A tryptophan on a surface loop is the landmark of this site, which belongs to a bacterial flavodoxin-like domain-containing protein. The binder is a helical miniprotein of 74 residues. All structures and binding changes here come from a computer's assessment of predicted interfaces, and none is measured.

Target sequence: MTSLVVYYSLTGKTRLAAQAIAETLNAPLVEIQETRPIPVPFVYISGGFAAFTNRGRNICPMEVDIKQYDRIFVGSPIWASRPAPAVNSFIYQTDFDGPDIVPFFTMGGDNAEKALANITAKIEKSRGKVAGSFAITSYKMSGEEIIARAKEAIKKFSS

Starting binder: MDPLDKFGLAFYKLIKAALDPKASKKEIRKRLKEFEKALKELEKGFTDPDDYKVIKKRFQKVVKIIRKEKLGEN

Modelled complex:
């Protein structure tokens, strides 16, 4: 079984979790990069408009073909009971038919239910099959604690 | 409408007004007030306050630019 890890991270906690997952599974790791969502003095048009519509100019083009993998892990922090906008844009513009998809979150609280339901519905709308999901608490954790939690969470996906 | 959608819409309306050469200072102040309220309410949606702090700082810079360039404020 071949896996890929795709993620967005703002403050690094989701990145640490995604790195730990990729290292454990010996999987490639791809970061979703926002286009420069810039407060330019007189123009913040494409980023703001894309964020409002969730329609896709807020992330850089990606050089990975997800269909060559059996399983894709998609990682995000939880913002307003949803994935971060960059992750929503990635899902919207990607055809997920083929691989099993495993969304995951880093969070500060203890309830990911709404965010997991939200990302699952979006993946399914993009023809994806969600084959599992998880969330890990990362707020006020050391990097070592985040890594350990990520490794524990993916034990059920080891193959 | 959830806090992230409200924030995005308020930002879009603010930028649209700020780029409109026909927009009055009164309209721009209205959009700024609405945006700053949406930015404050956005905090409730973040389970990790560290992410919110970065977002808040980025958009407060945008607010400062608009106030200076369109309203003559520092």
């Amino acid at each position: 079984m071949t896996s890929l890890v795709v993620y967005y991270s703002l403050t690094g906690k989701t990145r640490l979790a995604a790195q730990a997952i990729a290292e454990t599974l010996n999987a490639p790791l791809v970061e979703i990069q926002e286009t420069r969502p810039i407060p330019v003095p007189f123009v913040y048009i494409s980023g703001g408009f894309a964020a409002f519509t969730n329609r896709g100019r807020n992330i850089c083009p990606m050089e990975v073909d997800i269909k060559q993998y059996d399983r894709i892990f998609v990682g995000s922090p939880i913002w307003a009971s949803r994935p971060a906008p960059a992750v929503n844009s990635f899902i919207y513009q990607t055809d997920f038919d083929g691989p099993d998809i495993v969304p995951f979150f880093t969070m500060g609280g203890d309830n990911a239910e709404k965010a997991l339901a939200n990302i699952t519905a979006k993946i399914e709308k993009s023809r994806g099959k969600v084959a599992g999901s998880f969330a890990i608490t990362s707020y006020k954790m050391s990097g070592e604690e985040i890594i350990a939690r990520a490794k524990e969470a993916i034990k059920k996906f080891s193959s | 409408m959830d806090p992230l959608d409200k924030f995005g819409l308020a930002f879009y309306k603010l930028i649209k007004a700020a780029l409109d050469p026909k927009a009055s200072k009164k309209e721009i102040r209205k959009r700024l007030k609405e945006f700053e309220k949406a930015l404050k309410e956005l905090e409730k949606g973040f389970t990790d306050p560290d992410d919110y702090k970065v977002i808040k700082k980025r958009f407060q810079k945008v607010v400062k630019i608009i106030r200076k360039e369109k309203l003559g404020e520092n």

That tryptophan is target Trp79. Every edit is in the binder, and each mutant is compared with the parent sequence, the best design up to that point.

## Mutant 1: Phe11, Val54 and Lys70

Q: Binder Val54 rests against target Leu10, while Phe11 and Lys70 have no steady partner. What do p.Phe11Asn, p.Val54Asp and p.Lys70Ile do?

A: The mutant is predicted to bind more weakly and is dropped. The pose shifts, Asn11 grazes target Phe49, and Asp54 lies against target Leu10 and Thr11. Placing a charge beside a leucine may be costly.

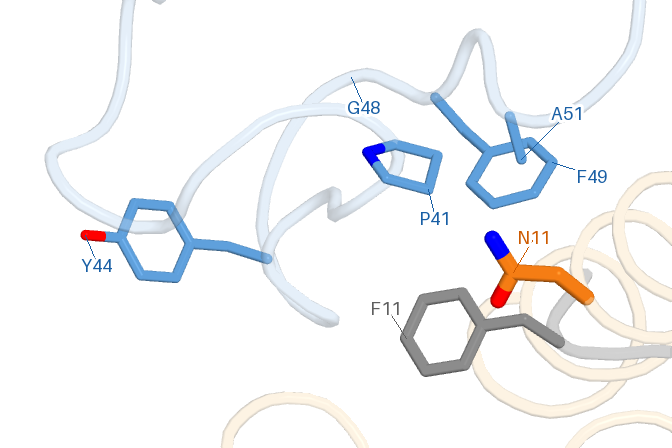
The p.Phe11Asn edit near target Tyr44 and Phe49, with the old side chain gray, the new one orange and target residues blue. Here and below, any dashes link polar atoms that lie close in one sampled model; only those that persist from model to model count as bonds in the text.

## Mutant 2: Asp48 and Asp50

Q: Both binder aspartates form salt bridges with target Lys13, and Asp48 also touches target Tyr139. What follows from p.Asp48Leu and p.Asp50Glu?

A: Predicted binding is much weaker, so the parent sequence stays. No reliable pose emerges, leaving new contacts unknown. Removing a negative charge beside the lysine is a plausible cause.

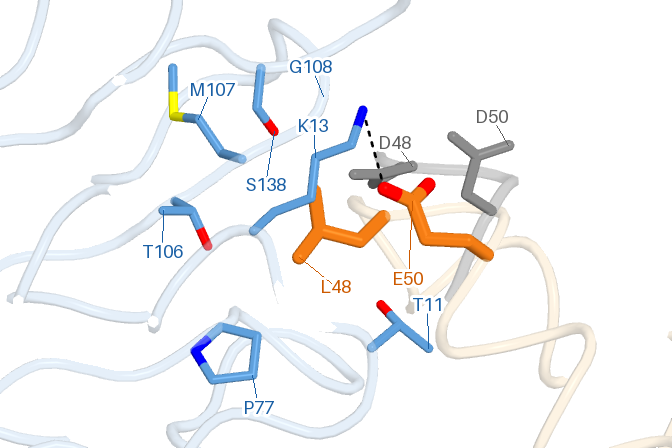
The p.Asp48Leu and p.Asp50Glu edits near target Thr11, Lys13 and Gly108.

## Mutant 3: Thr47 and Val62

Q: Binder Thr47 hydrogen-bonds to the backbone of target Gly108, and Val62 brushes target Pro39. How do p.Thr47Pro and p.Val62Ala fare?

A: This pair is predicted to bind more weakly and is set aside. In a shifted pose, Pro47 meets target Asp110 and Ala62 has no lasting contact. Proline cannot donate a hydrogen bond, which may explain part of the loss.

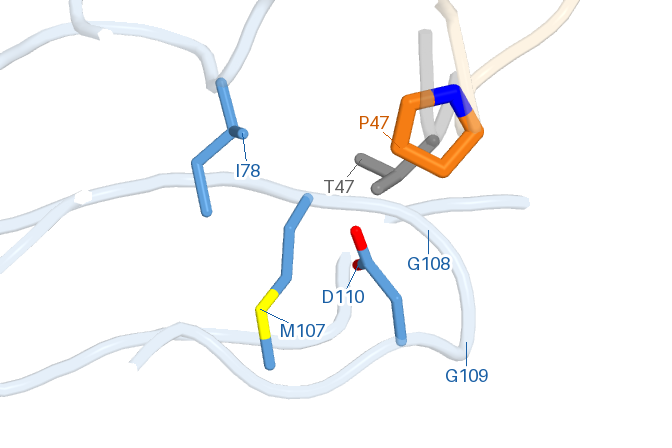
The p.Thr47Pro edit near target Gly108, Gly109 and Asp110.

## Mutant 4: Gly45, Phe46 and Phe59

Q: Binder Gly45 makes a backbone hydrogen bond with target Ala80, Phe46 leans on target Trp79, and Phe59 on target Tyr44. What about p.Gly45Ala, p.Phe46Met and p.Phe59Tyr?

A: The mutant is predicted to bind more tightly and becomes the parent sequence. The binder resettles with Ala45 against target Ala80 and Met46 on Trp79, while Tyr59 has no steady partner. A methyl group and a flexible methionine may fit this loop better, though no edit is tested alone.

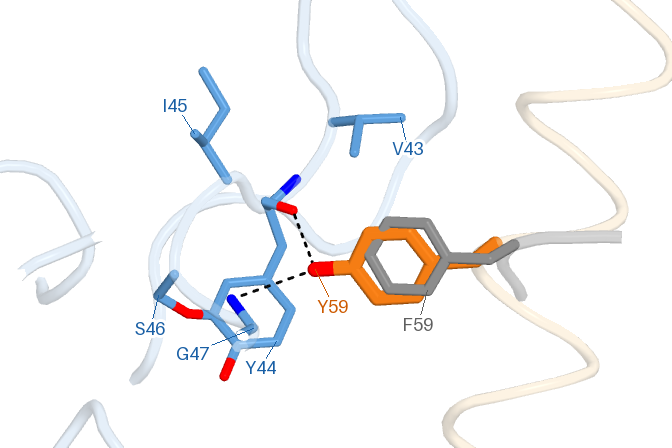
The p.Phe59Tyr edit near target Tyr44 and Ile45.

## Mutant 5: Leu4, Leu9 and Leu42

Q: Binder Leu4 contacts target Pro85, Leu9 contacts target Phe52, and Leu42 just reaches target Ala80. Where do p.Leu4Val, p.Leu9Glu and p.Leu42Met lead?

A: They lead to weaker predicted binding and are discarded. Val4 keeps its proline contact, but Glu9 and Met42 lose hold of the target as the pose moves. Glutamate is probably a poor substitute for leucine near aromatic rings.

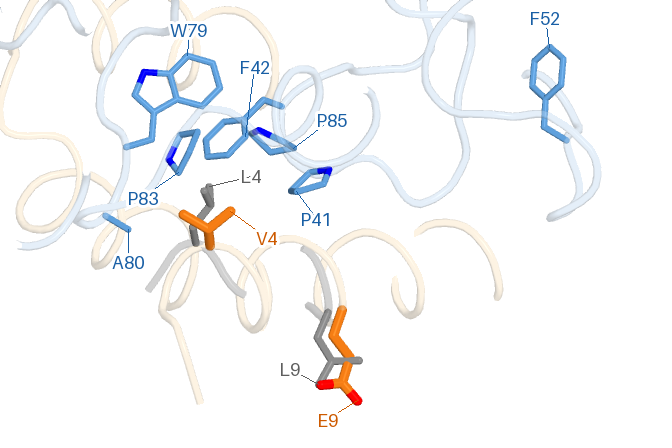
The p.Leu4Val and p.Leu9Glu edits near target Phe52, Trp79 and Pro85.

## Mutant 6: Phe7 and Ile65

Q: Binder Phe7 has no regular target contact, and Ile65 now sits against target Pro39. What comes of p.Phe7Val and p.Ile65Lys?

A: Tighter binding is predicted, and both edits are carried forward. Neither new residue holds the target, so any benefit seems indirect. The pose adjusts, bringing binder Pro3 onto target Ala80, and binder Phe11 and Tyr59 onto target Ile38.

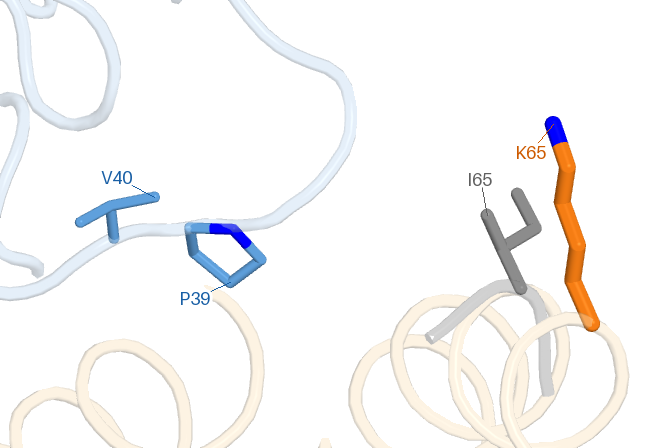
The p.Ile65Lys edit near target Pro39 and Val40.

## Mutant 7: Lys6 and Asp51

Q: Binder Asp51 hydrogen-bonds to target Thr11 and Trp79 and presses against Leu10 and Trp79; binder Lys6 has no steady contact. What do p.Lys6Arg and p.Asp51Glu bring?

A: This mutant is predicted to bind more tightly and takes over as the parent sequence. Arg6 stays free, while Glu51 keeps the hydrogen bonds and lies against target Thr11. Binder Asp48 and Asp50 gain contact with target Tyr139, and binder Arg58 with target Ile38. The longer acid may let its neighbours settle better.

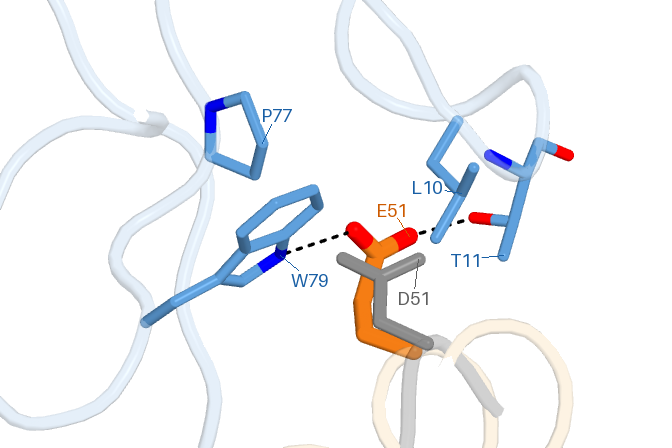
The p.Asp51Glu edit near target Leu10, Thr11 and Trp79.

## Mutant 8: Tyr12, Leu42 and Glu51

Q: Binder Tyr12 now rests on target Ile45 and hydrogen-bonds to its backbone, Leu42 skims target Ala80, and Glu51 bonds to target Thr11 and Trp79. What happens with p.Tyr12Met, p.Leu42Trp and p.Glu51Lys?

A: The mutant is predicted to bind much more weakly and is rejected. Its pose is too uncertain to read contacts from. Lysine cannot accept hydrogen bonds as glutamate does, and methionine lacks tyrosine's hydroxyl, so either could contribute.

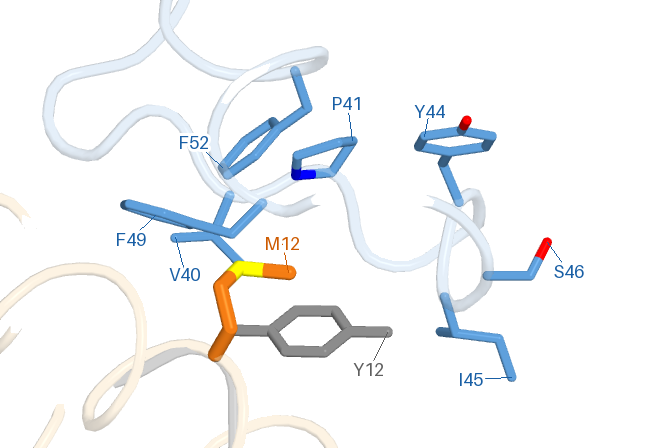
The p.Tyr12Met edit, with the mutant laid onto the earlier design's pose, near target Tyr44, Ile45 and Phe49.

## Mutant 9: Leu9, Asp48 and Asp50

Q: Binder Leu9 now touches target Phe49, while Asp48 and Asp50 each engage target Lys13 and Tyr139. How does this parent sequence take p.Leu9Phe, p.Asp48Leu and p.Asp50Glu?

A: Binding is predicted to be far weaker, and nothing is kept. Phe9 stays on target Phe49, Glu50 still pairs with Lys13, and Leu48 nestles against target Met107, Gly108 and Tyr139. As in mutant 2, the missing charge at 48 is a suspect, but its effect cannot be separated from the edit at 50.

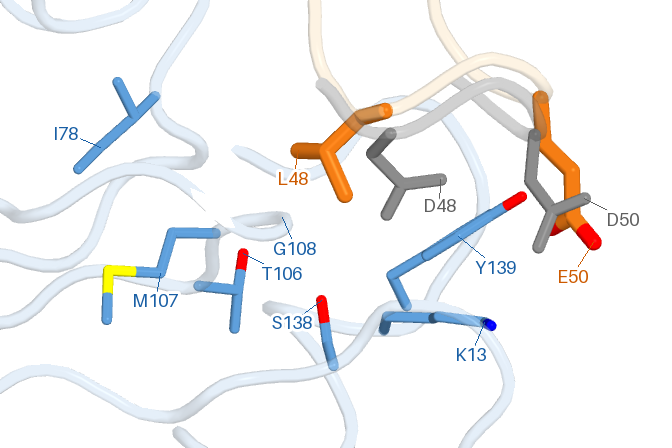
The p.Asp48Leu and p.Asp50Glu edits near target Lys13, Met107 and Tyr139.

## Mutant 10: Leu9 and Leu19

Q: Binder Leu9 lies on target Phe49, and Leu19 now lacks a steady partner. What is the effect of p.Leu9Ile and p.Leu19Phe?

A: Predicted binding is about the same, and the parent sequence stands. Ile9 only grazes target Tyr44, and Phe19 stays unengaged. The leucine's contact with Phe49 appears dispensable.

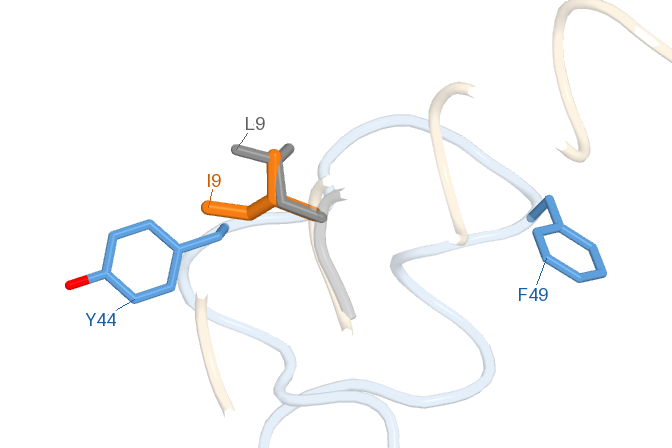
The p.Leu9Ile edit near target Tyr44 and Phe49.

## Mutant 11: Glu51 and Arg58

Q: Binder Glu51 bonds to target Thr11 and Trp79. Binder Arg58 forms a salt bridge with target Glu34 and lies along Pro37 and Ile38. What do p.Glu51Ser and p.Arg58His do?

A: This mutant is predicted to bind far more weakly and goes no further. Ser51 bonds only to Trp79, His58 makes no lasting contact, and binder Asp48 loses its bridge to target Lys13. The shorter, largely uncharged replacements probably cannot sustain the polar network.

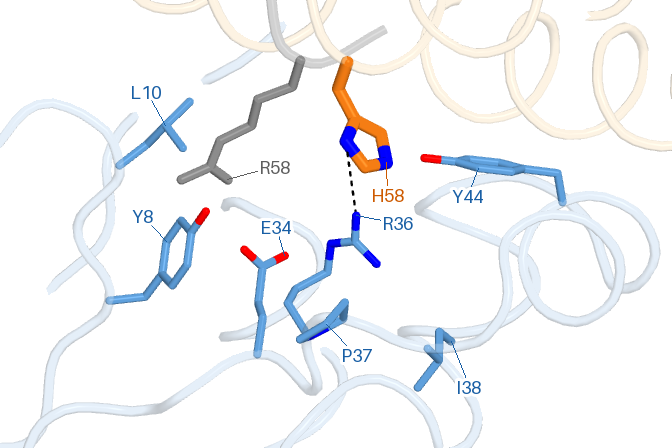
The p.Arg58His edit near target Glu34, Pro37 and Ile38.

## Mutant 12: Tyr12 and Ile55

Q: Binder Tyr12 hydrogen-bonds to the backbone of target Ile45, and Ile55 contacts target Leu10 and Trp79. How do p.Tyr12Phe and p.Ile55Arg turn out?

A: Weaker binding is predicted, so both are left behind. Phe12, without a hydroxyl, loses the bond and rests on target Phe49. Arg55 keeps Trp79 but gives up Leu10, a nonpolar partner that likely suits isoleucine better.

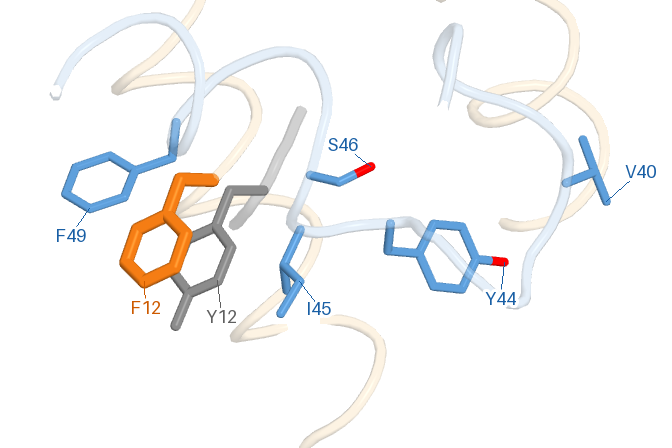
The p.Tyr12Phe edit near target Ile45 and Phe49.

## Mutant 13: Asp5, Leu42 and Tyr59

Q: Binder Asp5 and Leu42 lightly touch target Phe49 and Ala80 respectively, and Tyr59 rests on target Ile38. What about p.Asp5Val, p.Leu42Phe and p.Tyr59Lys?

A: The prediction is essentially unchanged, and the parent sequence is retained. In a shifted pose, Phe42 settles on target Trp79 and Ala80, Val5 brushes target Arg82, and Lys59 leaves Ile38. Gains and losses may cancel.

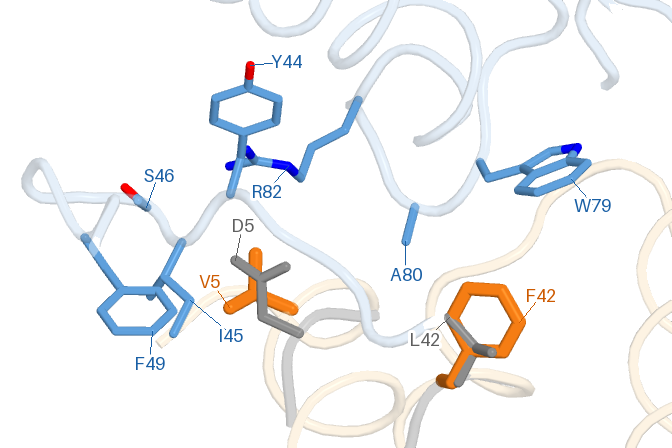
The p.Asp5Val and p.Leu42Phe edits near target Phe49, Trp79, Ala80 and Arg82.

## Mutant 14: Asp5, Ala45 and Met46

Q: Binder Asp5 skims target Phe49, Ala45 meets target Ala80, and Met46 lies on target Trp79. What results from p.Asp5Glu, p.Ala45Ser and p.Met46Arg?

A: The mutant is predicted to bind more weakly and is not adopted. Ser45 keeps its partner, but Glu5 and Arg46 find none. Losing nonpolar cover on the tryptophan is a likely cost.

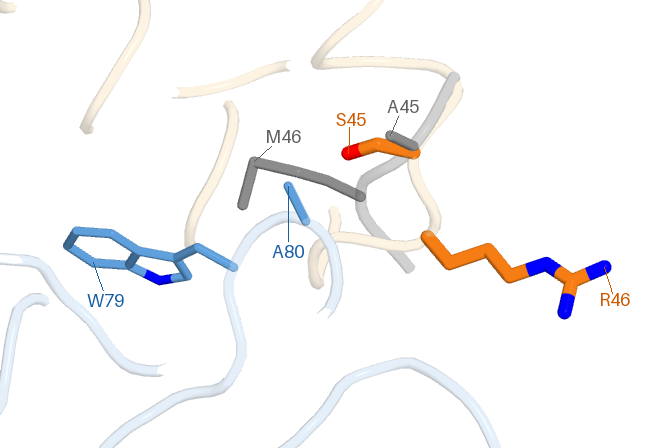
The p.Met46Arg and p.Ala45Ser edits near target Trp79 and Ala80.

## Mutant 15: Met46 and Arg58

Q: Binder Met46 contacts target Trp79, and Arg58 pairs with target Glu34 beside Pro37 and Ile38. Where do p.Met46Lys and p.Arg58Met leave the design?

A: It is predicted to bind much more weakly, and the parent sequence remains. Lys46 leaves Trp79, only brushing target Ala80 and Ser81. Met58 spreads over target Leu10, Pro37, Ile38 and Pro39 but cannot form a salt bridge. Together with mutant 11, this suggests that the charge at 58 matters.

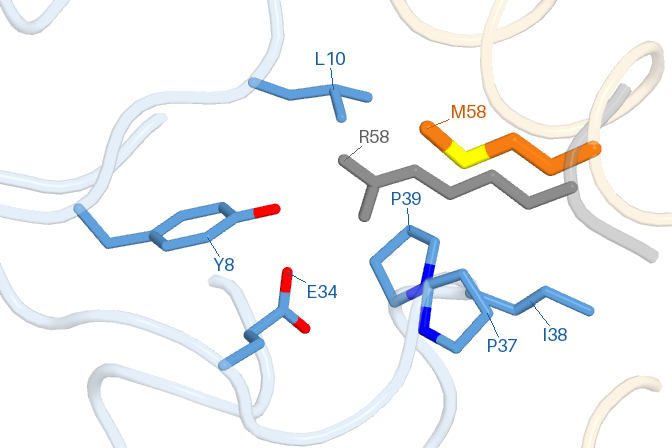
The p.Arg58Met edit near target Leu10, Glu34, Pro37 and Ile38.

## Mutant 16: Leu9 and Leu42

Q: Binder Leu9 touches target Phe49, and Leu42 just reaches target Ala80. What follows from p.Leu9Tyr and p.Leu42Arg?

A: Much weaker binding is predicted, and the pair is dropped. The pose moves, Tyr9 has no steady partner, and Arg42 grazes target Trp79. Such small contact changes do not explain so large a loss.

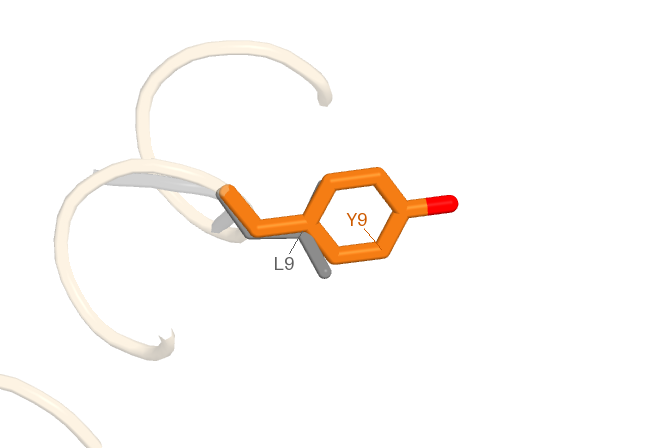
The p.Leu9Tyr edit, with the old binder laid onto the new pose and no target residue close enough to draw.

## Mutant 17: Tyr12, Ala45 and Glu51

Q: Binder Tyr12 bonds to the backbone of target Ile45, Ala45 touches target Ala80, and Glu51 bonds to target Thr11 and Trp79. What do p.Tyr12Lys, p.Ala45Gly and p.Glu51Asp do?

A: The mutant is predicted to bind far more weakly and is discarded. Asp51 keeps the hydrogen bonds and Gly45 bonds to the backbone of target Ser81, but Lys12 merely brushes target Phe52. As the pose shifts, binder Met46 leaves Trp79. Losing the tyrosine's anchor and undoing earlier edits may both contribute.

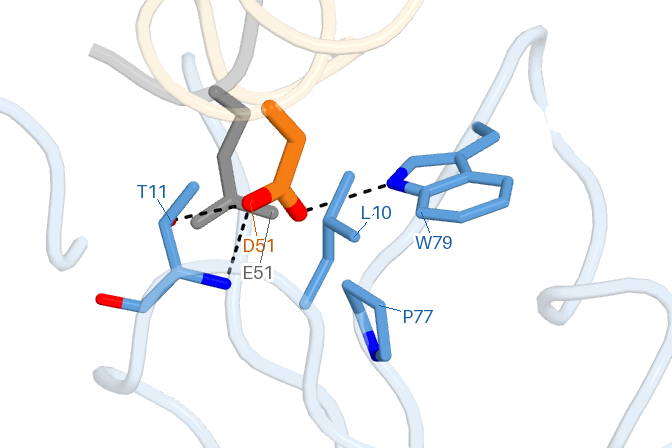
The p.Glu51Asp edit near target Leu10, Thr11 and Trp79.

## The resulting design

Mutant 7 is the best overall, predicted to bind much more tightly than the starting binder, with a confidently modelled interface. It carries p.Lys6Arg, p.Phe7Val, p.Gly45Ala, p.Phe46Met, p.Asp51Glu, p.Phe59Tyr and p.Ile65Lys.

Final binder: MDPLDRVGLAFYKLIKAALDPKASKKEIRKRLKEFEKALKELEKAMTDPDEYKVIKKRYQKVVKKIRKEKLGEN

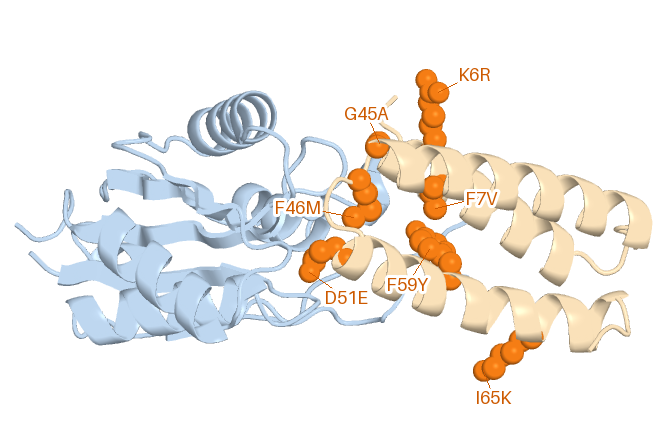
The whole final complex, with the target pale blue, the binder pale orange and side chains that differ from the start as orange spheres.

## What this target wants

Because the edits come in groups, each preference is an inference. Around target Trp79, Leu10 and Ala80, the predictions favor nonpolar side chains: methionine at binder position 46, valine at 54, isoleucine at 55 and a small alanine at 45.

They also favor well-placed polar partners. Binder Glu51 accepts hydrogen bonds from target Thr11 and Trp79, binder Asp48 and Asp50 face target Lys13, and binder Arg58 reaches target Glu34. Binder Tyr12 and Thr47 hold the target backbone at Ile45 and Gly108.

The predictions argue against adding charge at binder positions 46, 54 or 55, removing it at 48, 51 or 58, and giving up the hydroxyls at 12 and 47. Extra nonpolar contact does not appear to repay a lost salt bridge here.